# Side-chain replacements in a minibinder against NusA

The surface covered by this binder ran along a strand near the target's N-terminus and spread over neighbouring helices, strands and loops, mixing hydrophobic side chains with charged ones. The target was the probable transcription termination protein NusA from Candidatus Altarchaeota, possibly a single domain of it.

Target sequence: MNKIRFDADEIKLISMFESTTGAKVNDFLMDSNLLCFLVKQGDMGLAIGKNGSKVEKLRRSLGRNILVLEHSDDPEKFIENMFHPVEVHGLEVGDTPDGLMATVQISIEDRSRAIGREGSRIRMVKALAKRHHNIGNINLRAV

Starting minibinder, 90 residues: MSREKELEELEEELEREFEENAEEIEELEENIENDGESFEVDQDVFDALIKNFKDRPDNYEFVIKAAKLIYILQKKDPEKAERLLNKIQQ

Co-folded model of the target and the binder:
Amino acid sequence: MNKIRFDADEIKLISMFESTTGAKVNDFLMDSNLLCFLVKQGDMGLAIGKNGSKVEKLRRSLGRNILVLEHSDDPEKFIENMFHPVEVHGLEVGDTPDGLMATVQISIEDRSRAIGREGSRIRMVKALAKRHHNIGNINLRAV
Amino acid sequence: MSREKELEELEEELEREFEENAEEIEELEENIENDGESFEVDQDVFDALIKNFKDRPDNYEFVIKAAKLIYILQKKDPEKAERLLNKIQQ
């Protein structure tokens, strides 16, 4: 049984994000490389700001890389959003004996960006997909 | 009884407990801020809270407060904590 620990730093990060951007956070994940904020559907523009200005302001202020992703109630749209701004060329979400599986096709040139440093991005995307849409696995294919 | 109605009842119960335990929650928040304290929650409980309350306008703040409440009640009133956990993970 895994435990999640919350301390002052994590709580302050979420508070700072919401106060700076005006966007509401639906979920938050972090590791040593990346802070990931899943924002409420419709709040992506608030979170990013004009020309990405709010995200850049937060990155400088926090000294950390920031990933902002938009929630969706539609599983396919959700997965497409998880890879933004990487273009998804094909997407299939299907039932398997182990639950839902998403197969995501991206260009070979975008593969490292979709995976992220030390796998941080793909790991967070998988956790979010499982939590919010019960998608148990994501199969990333380069085309 | 629909799961939607069950969640509304759980939400109301959590809000009552927030009020009843407001002083302890505030003390925990101060200890985190000032004394380097932390709190923890089982990941499957946290996942369930996120899923159950994703449509609230203040959903993440609500979930964090509920996690704080559970942490407090597990020490103060374990039987009540267990009843809340069962409803959350239903």

All structures were computed, as was every verdict on whether binding rose, fell or held; nothing was measured.

In the starting model, the binder's strand paired with the target's, F39 with target F6 and V41 with target I4. The binder's first helix lay against target D7, A8 and I11, its second reached target R131, and its third met target N26 and D27. Each step was built on, and compared with, the best design so far.

## 1. D47W/K54Y

D47W/K54Y was expected to hurt binding. Binder D47, in the second helix, had formed a salt bridge with target R131, and the loop residue K54 another with target D73. The variant could not be placed reliably. Neutral aromatics cannot reproduce those charge pairs, although either replacement could have been responsible. The starting design stayed.

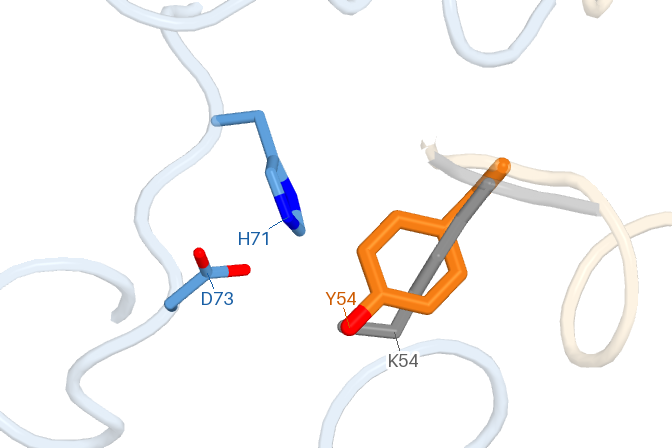
K54Y, laid onto the earlier design's pose near target H71 and D73, with the old side chain gray, the new one orange and target residues blue. Here and below, any dashes link polar atoms that lie close in one sampled model; a bond that most other predictions lack is treated as absent in the text.

## 2. D42P

With D42P, predicted binding was essentially unchanged. The binder's strand lost the salt bridge from D42 to target K3, and the proline rested against target M1. Binder E40 took over the pairing with K3, which may have compensated. The replacement was not kept.

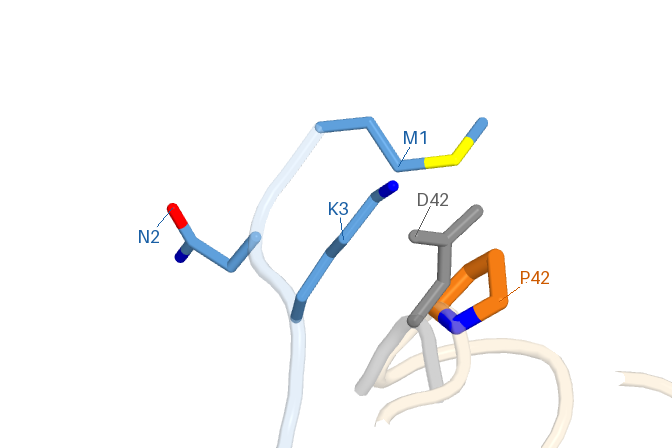
D42P beside target M1, N2 and K3.

## 3. K51R

The modelled interface improved with K51R. This lysine in the binder's second helix had made no lasting contact, whereas arginine lay against target R131. Despite their like charges, flat guanidinium groups can stack, and arginine's longer reach may have mattered too. This became the best design so far.

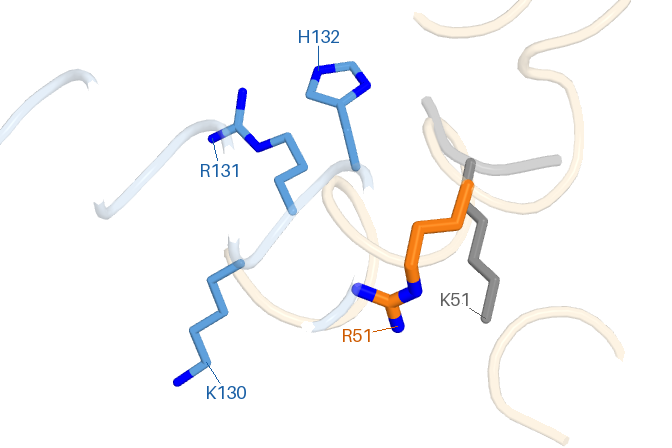
K51R near target K130, R131 and H132.

## 4. K54H/N59S

K54H/N59S was computed to be favorable. In the binder's loop, histidine exchanged lysine's salt bridge with target D73 for a hydrogen bond and added contact with target H71. In the third helix, the smaller serine preserved asparagine's hydrogen bond to target N26. The histidine ring may have suited this polar patch, but the replacements were not separated. Both were carried forward.

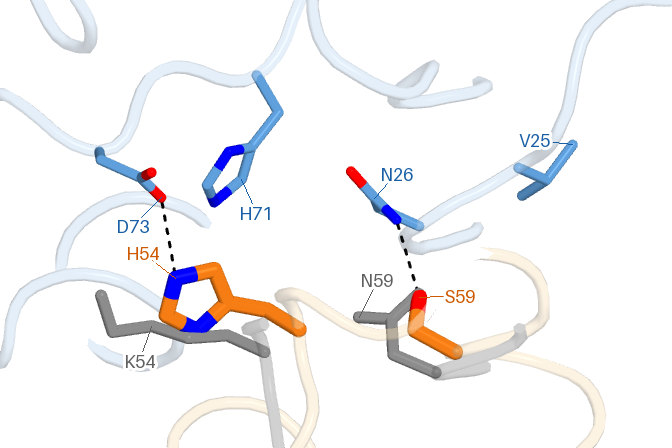
K54H/N59S with target V25, N26, H71 and D73.

## 5. F39L/R51A

The predicted effect of F39L/R51A was strongly negative. Binder F39 had met target F6 through both backbone and side chain, while R51 by now also hydrogen-bonded to the backbone of target R131. No dependable complex emerged. Leucine lacks the ring, and alanine the reach and hydrogen-bond donors, so either loss could explain the rejection.

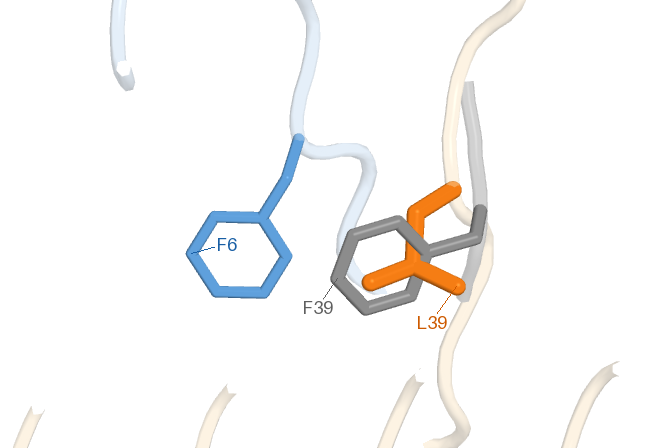
F39L next to target F6.

## 6. F39W

F39W was expected to reduce affinity. Tryptophan retained the backbone pairing and side-chain contact with target F6, but binder I32 and S38 both lost touch with target D7. The larger ring may have nudged that part of the binder away. Phenylalanine stayed.

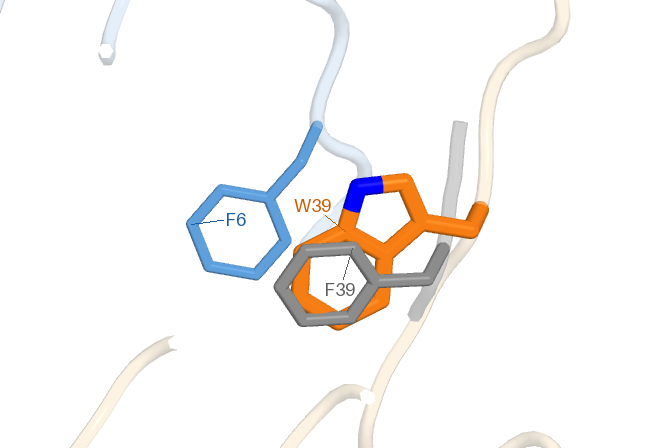
F39W next to target F6.

## 7. D42P/R51K

The modelled interface deteriorated with D42P/R51K, and the pair was dropped. Proline only grazed the target's N-terminal residues, and binder E40 again picked up target K3. Lysine lost arginine's hydrogen bond to the backbone of target R131 and hardly reached that residue. Since D42P had been neutral earlier, undoing step 3 was the likelier cause.

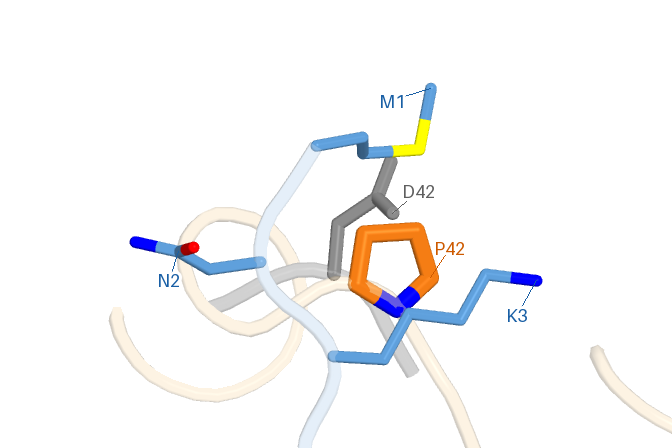
D42P near target M1, N2 and K3.

## 8. I50N

I50N was computed to be highly unfavorable. Isoleucine, in the binder's second helix, had leaned on target R131; with asparagine, no convincing binding mode was found. Arginine's stem offers a hydrocarbon surface, which a polar amide probably suited poorly. I50 was retained.

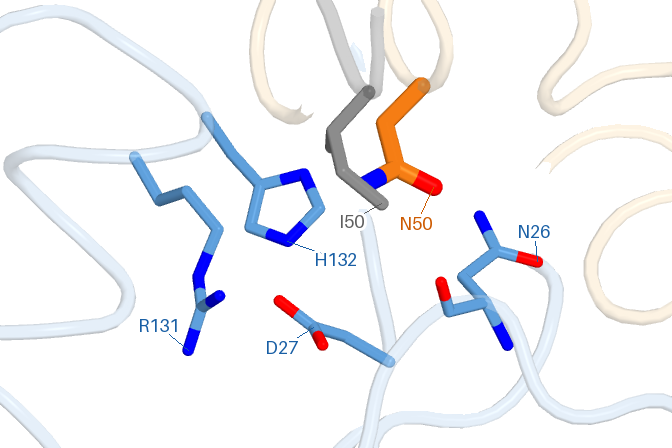
I50N among target N26, D27, R131 and H132.

## 9. F39Y

F39Y was expected to hurt considerably. Adding only a hydroxyl to the binder ring that faced target F6 left the complex without a trustworthy model. Together with the tryptophan result, this suggested a snug, nonpolar site, where burying a hydroxyl would be costly. The best design so far was unchanged.

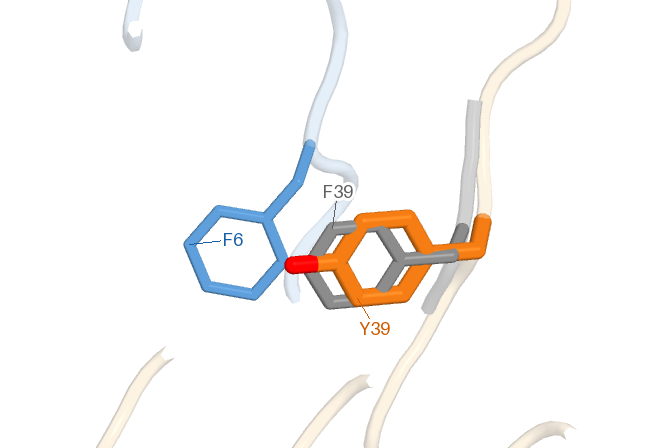
F39Y beside target F6.

## 10. F39Y/Y60R

For F39Y/Y60R, the predicted effect was again severely negative. Binder Y60, in the third helix, had spread across target I14, V25, N26 and D27, a patch that a flexible, charged arginine might cover less well. The variant's placement was uncertain, but F39Y alone had done as much, so little was learned about Y60R. Neither was kept.

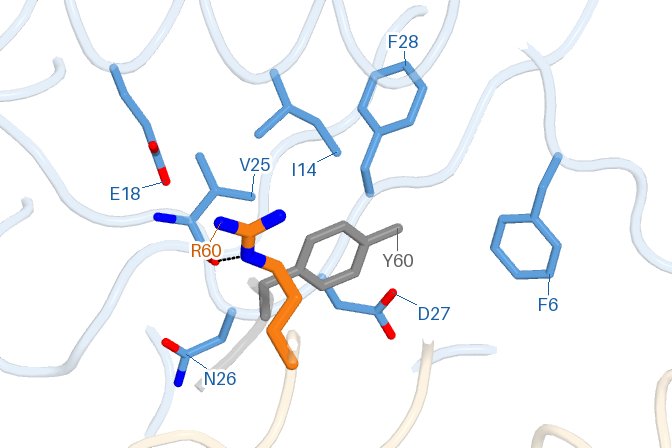
Y60R facing the target patch around I14, V25, N26 and D27.

## 11. R51M

R51M was expected to reduce affinity sharply, and was discarded. The arginine's contacts with target R131 gave way to an unreliable model. Methionine is long, but its side chain cannot donate a hydrogen bond to the target backbone. With lysine also falling short, the guanidinium group appeared to matter, beyond length or charge alone.

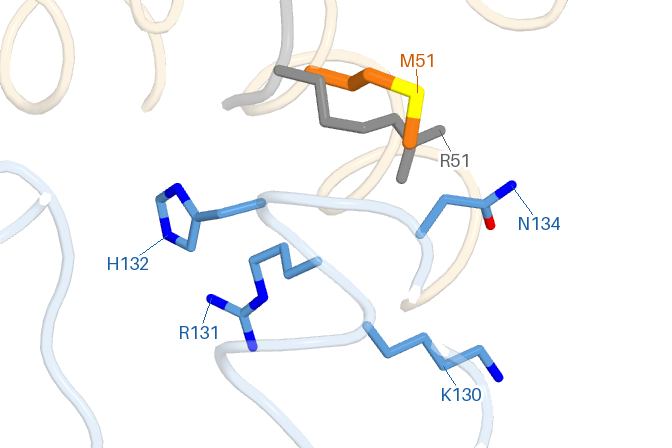
R51M near target K130, R131, H132 and N134.

## 12. Y60S/E61K

The modelled interface deteriorated badly with Y60S/E61K. Serine removed the binder ring that had covered target I14 and V25 through D27, while the neighbouring charge reversal affected a residue with no persistent target contact. No clear docking remained. Losing the ring was the more obvious explanation, though it was not isolated. Both replacements were set aside.

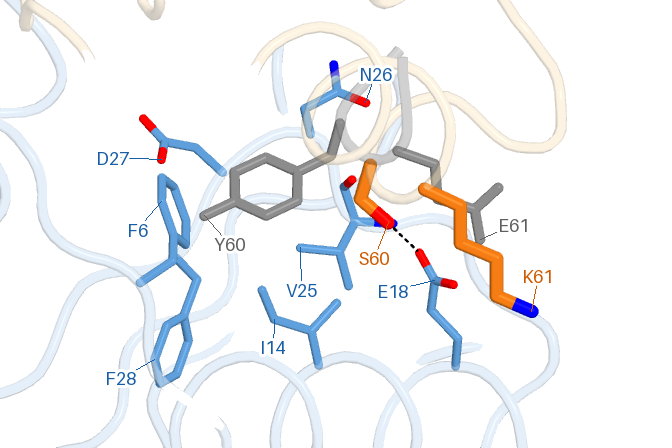
Y60S/E61K opposite the target surface including I14, V25, N26 and D27.

## 13. I32V/F46M

I32V/F46M was computed to be very unfavorable, and was not adopted. In the binder's first helix, valine still touched target D7 and A8. In the second, methionine kept phenylalanine's contacts with target I4 and F6 but lost target R131; binder V41 newly met F6. The ring may have been needed to span the target's strand and helix, but valine's smaller size could also have contributed.

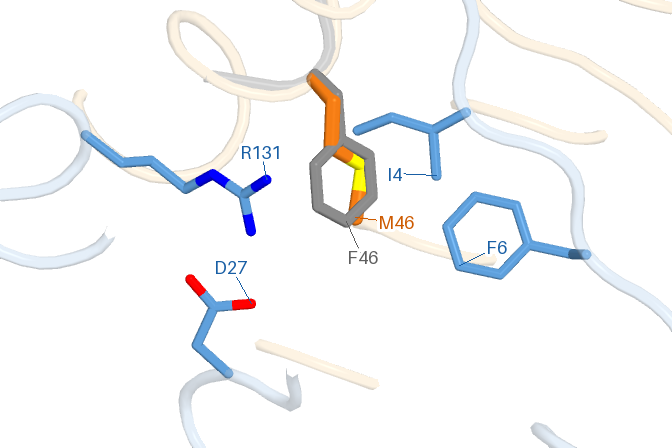
F46M with target I4, F6, D27 and R131.

## 14. E40W/D47Y

E40W/D47Y was expected to do substantial harm to binding. Binder E40 had lain along target K3, and D47 had paired with target R131. With aromatics replacing both acids, the binder's position could not be established. As in step 1, D47 was lost alongside another change, so its importance remained an inference. The acids stayed.

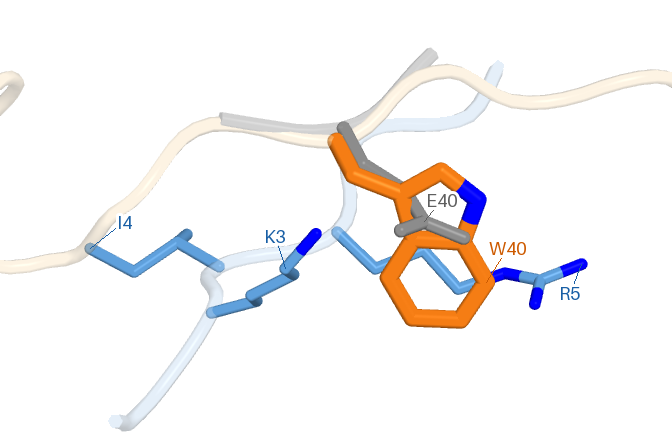
E40W beside target K3, I4 and R5.

## 15. D42P/I50V

The predicted effect of D42P/I50V was negative. Proline again met target M1 while binder E40 paired with target K3. Valine still touched target R131, but with one carbon fewer it may have filled the space less well. The earlier neutrality of D42P pointed tentatively to I50V. Neither went forward.

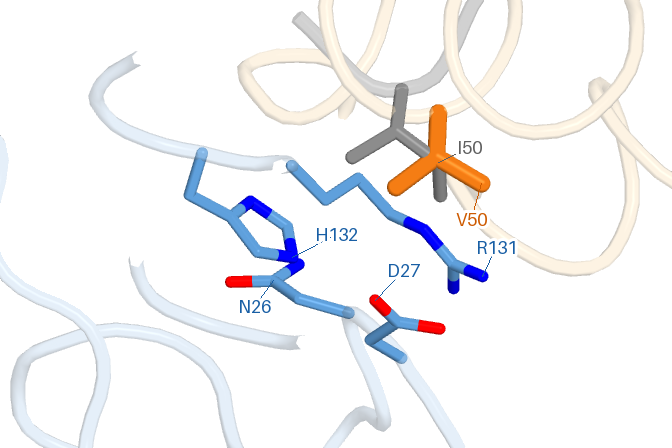
I50V among target N26, D27, R131 and H132.

## 16. I32P/D42L

I32P/D42L was expected to reduce affinity greatly, and was rejected. Binder I32 had contacted target D7 and A8, and D42 had paired with target K3; the variant yielded no credible complex. Proline may have disrupted the binder's first helix, while leucine could not form the salt bridge. Their shares were unresolved.

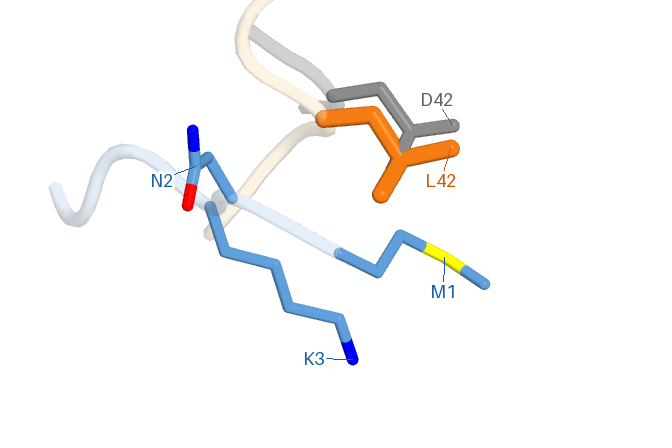
D42L near target M1, N2 and K3.

## 17. I32M/A48K

I32M/A48K was expected to enhance affinity markedly. Methionine touched target D7 and A8, just as isoleucine had, and binder position 48, in the second helix, made no sustained contact before or after. The contacts therefore did not explain the gain. A more adaptable side chain at 32 or a more soluble surface at 48 were possibilities only. This became the best design so far.

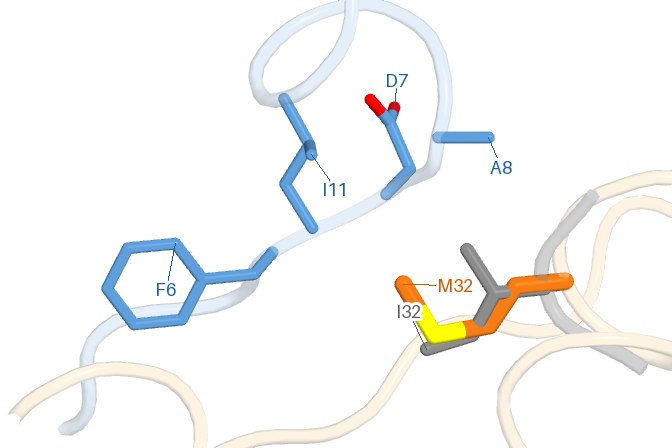
I32M beside target F6, D7, A8 and I11.

## 18. D42P/I64L

D42P/I64L left the computed outcome about level. Leucine, in the binder's third helix, preserved isoleucine's contact with target F6, while proline merely brushed the target's N-terminus. Binder E40 gained a salt bridge to target K3 and contact with R5, and binder H54 a backbone hydrogen bond to target N26. Binder Q43 and I50 lost target I4 and H132, respectively. These shifts may have cancelled, and the pair was not kept.

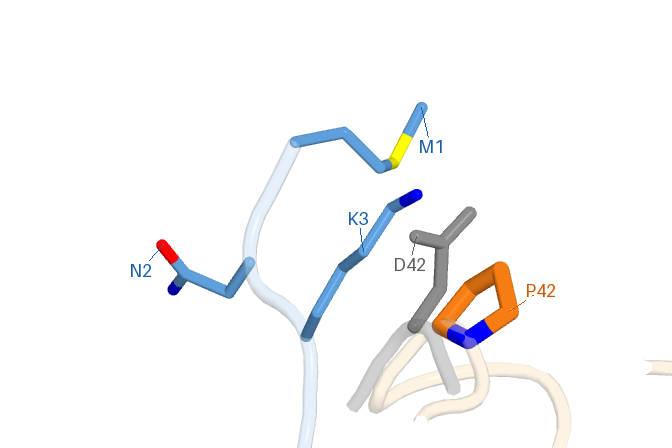
D42P alongside target M1, N2 and K3.

## The resulting design and what the predictions favored

The best design overall came from step 17 and carried I32M/A48K/K51R/K54H/N59S. Its interface was modelled with confidence, and its predicted binding was far better than at the start.

Final sequence: MSREKELEELEEELEREFEENAEEIEELEENMENDGESFEVDQDVFDKLIRNFHDRPDSYEFVIKAAKLIYILQKKDPEKAERLLNKIQQ

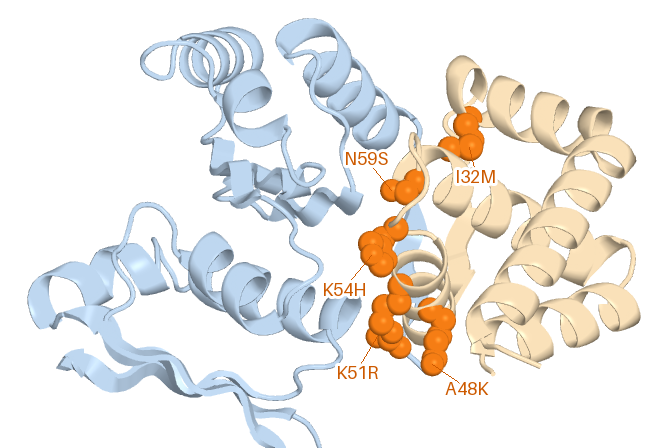
The whole final complex, with the target pale blue, the binder pale orange and side chains differing from the start as orange spheres.

The predictions favored a binder that paired its backbone with target N2, I4 and F6 and surrounded F6 with nonpolar side chains from positions 39, 46 and 64. Phenylalanine was preferred at 39, where tyrosine and tryptophan were both unfavorable.

Around target R131, they favored isoleucine at binder position 50 and arginine at 51, able to hydrogen-bond to the backbone. A polar residue at 50, or lysine or methionine at 51, was best avoided. Keeping binder F46, the acidic D47, and Y60 over target I14, N26 and D27 also looked prudent, though that evidence came only from paired replacements.

At the margins, the predictions favored H54 with S59, hydrogen-bonding to target D73 and N26, and M32 with K48, each supported only as a pair. Binder position 42 tolerated proline, with E40 stepping in at target K3, and position 64 appeared to accept either isoleucine or leucine.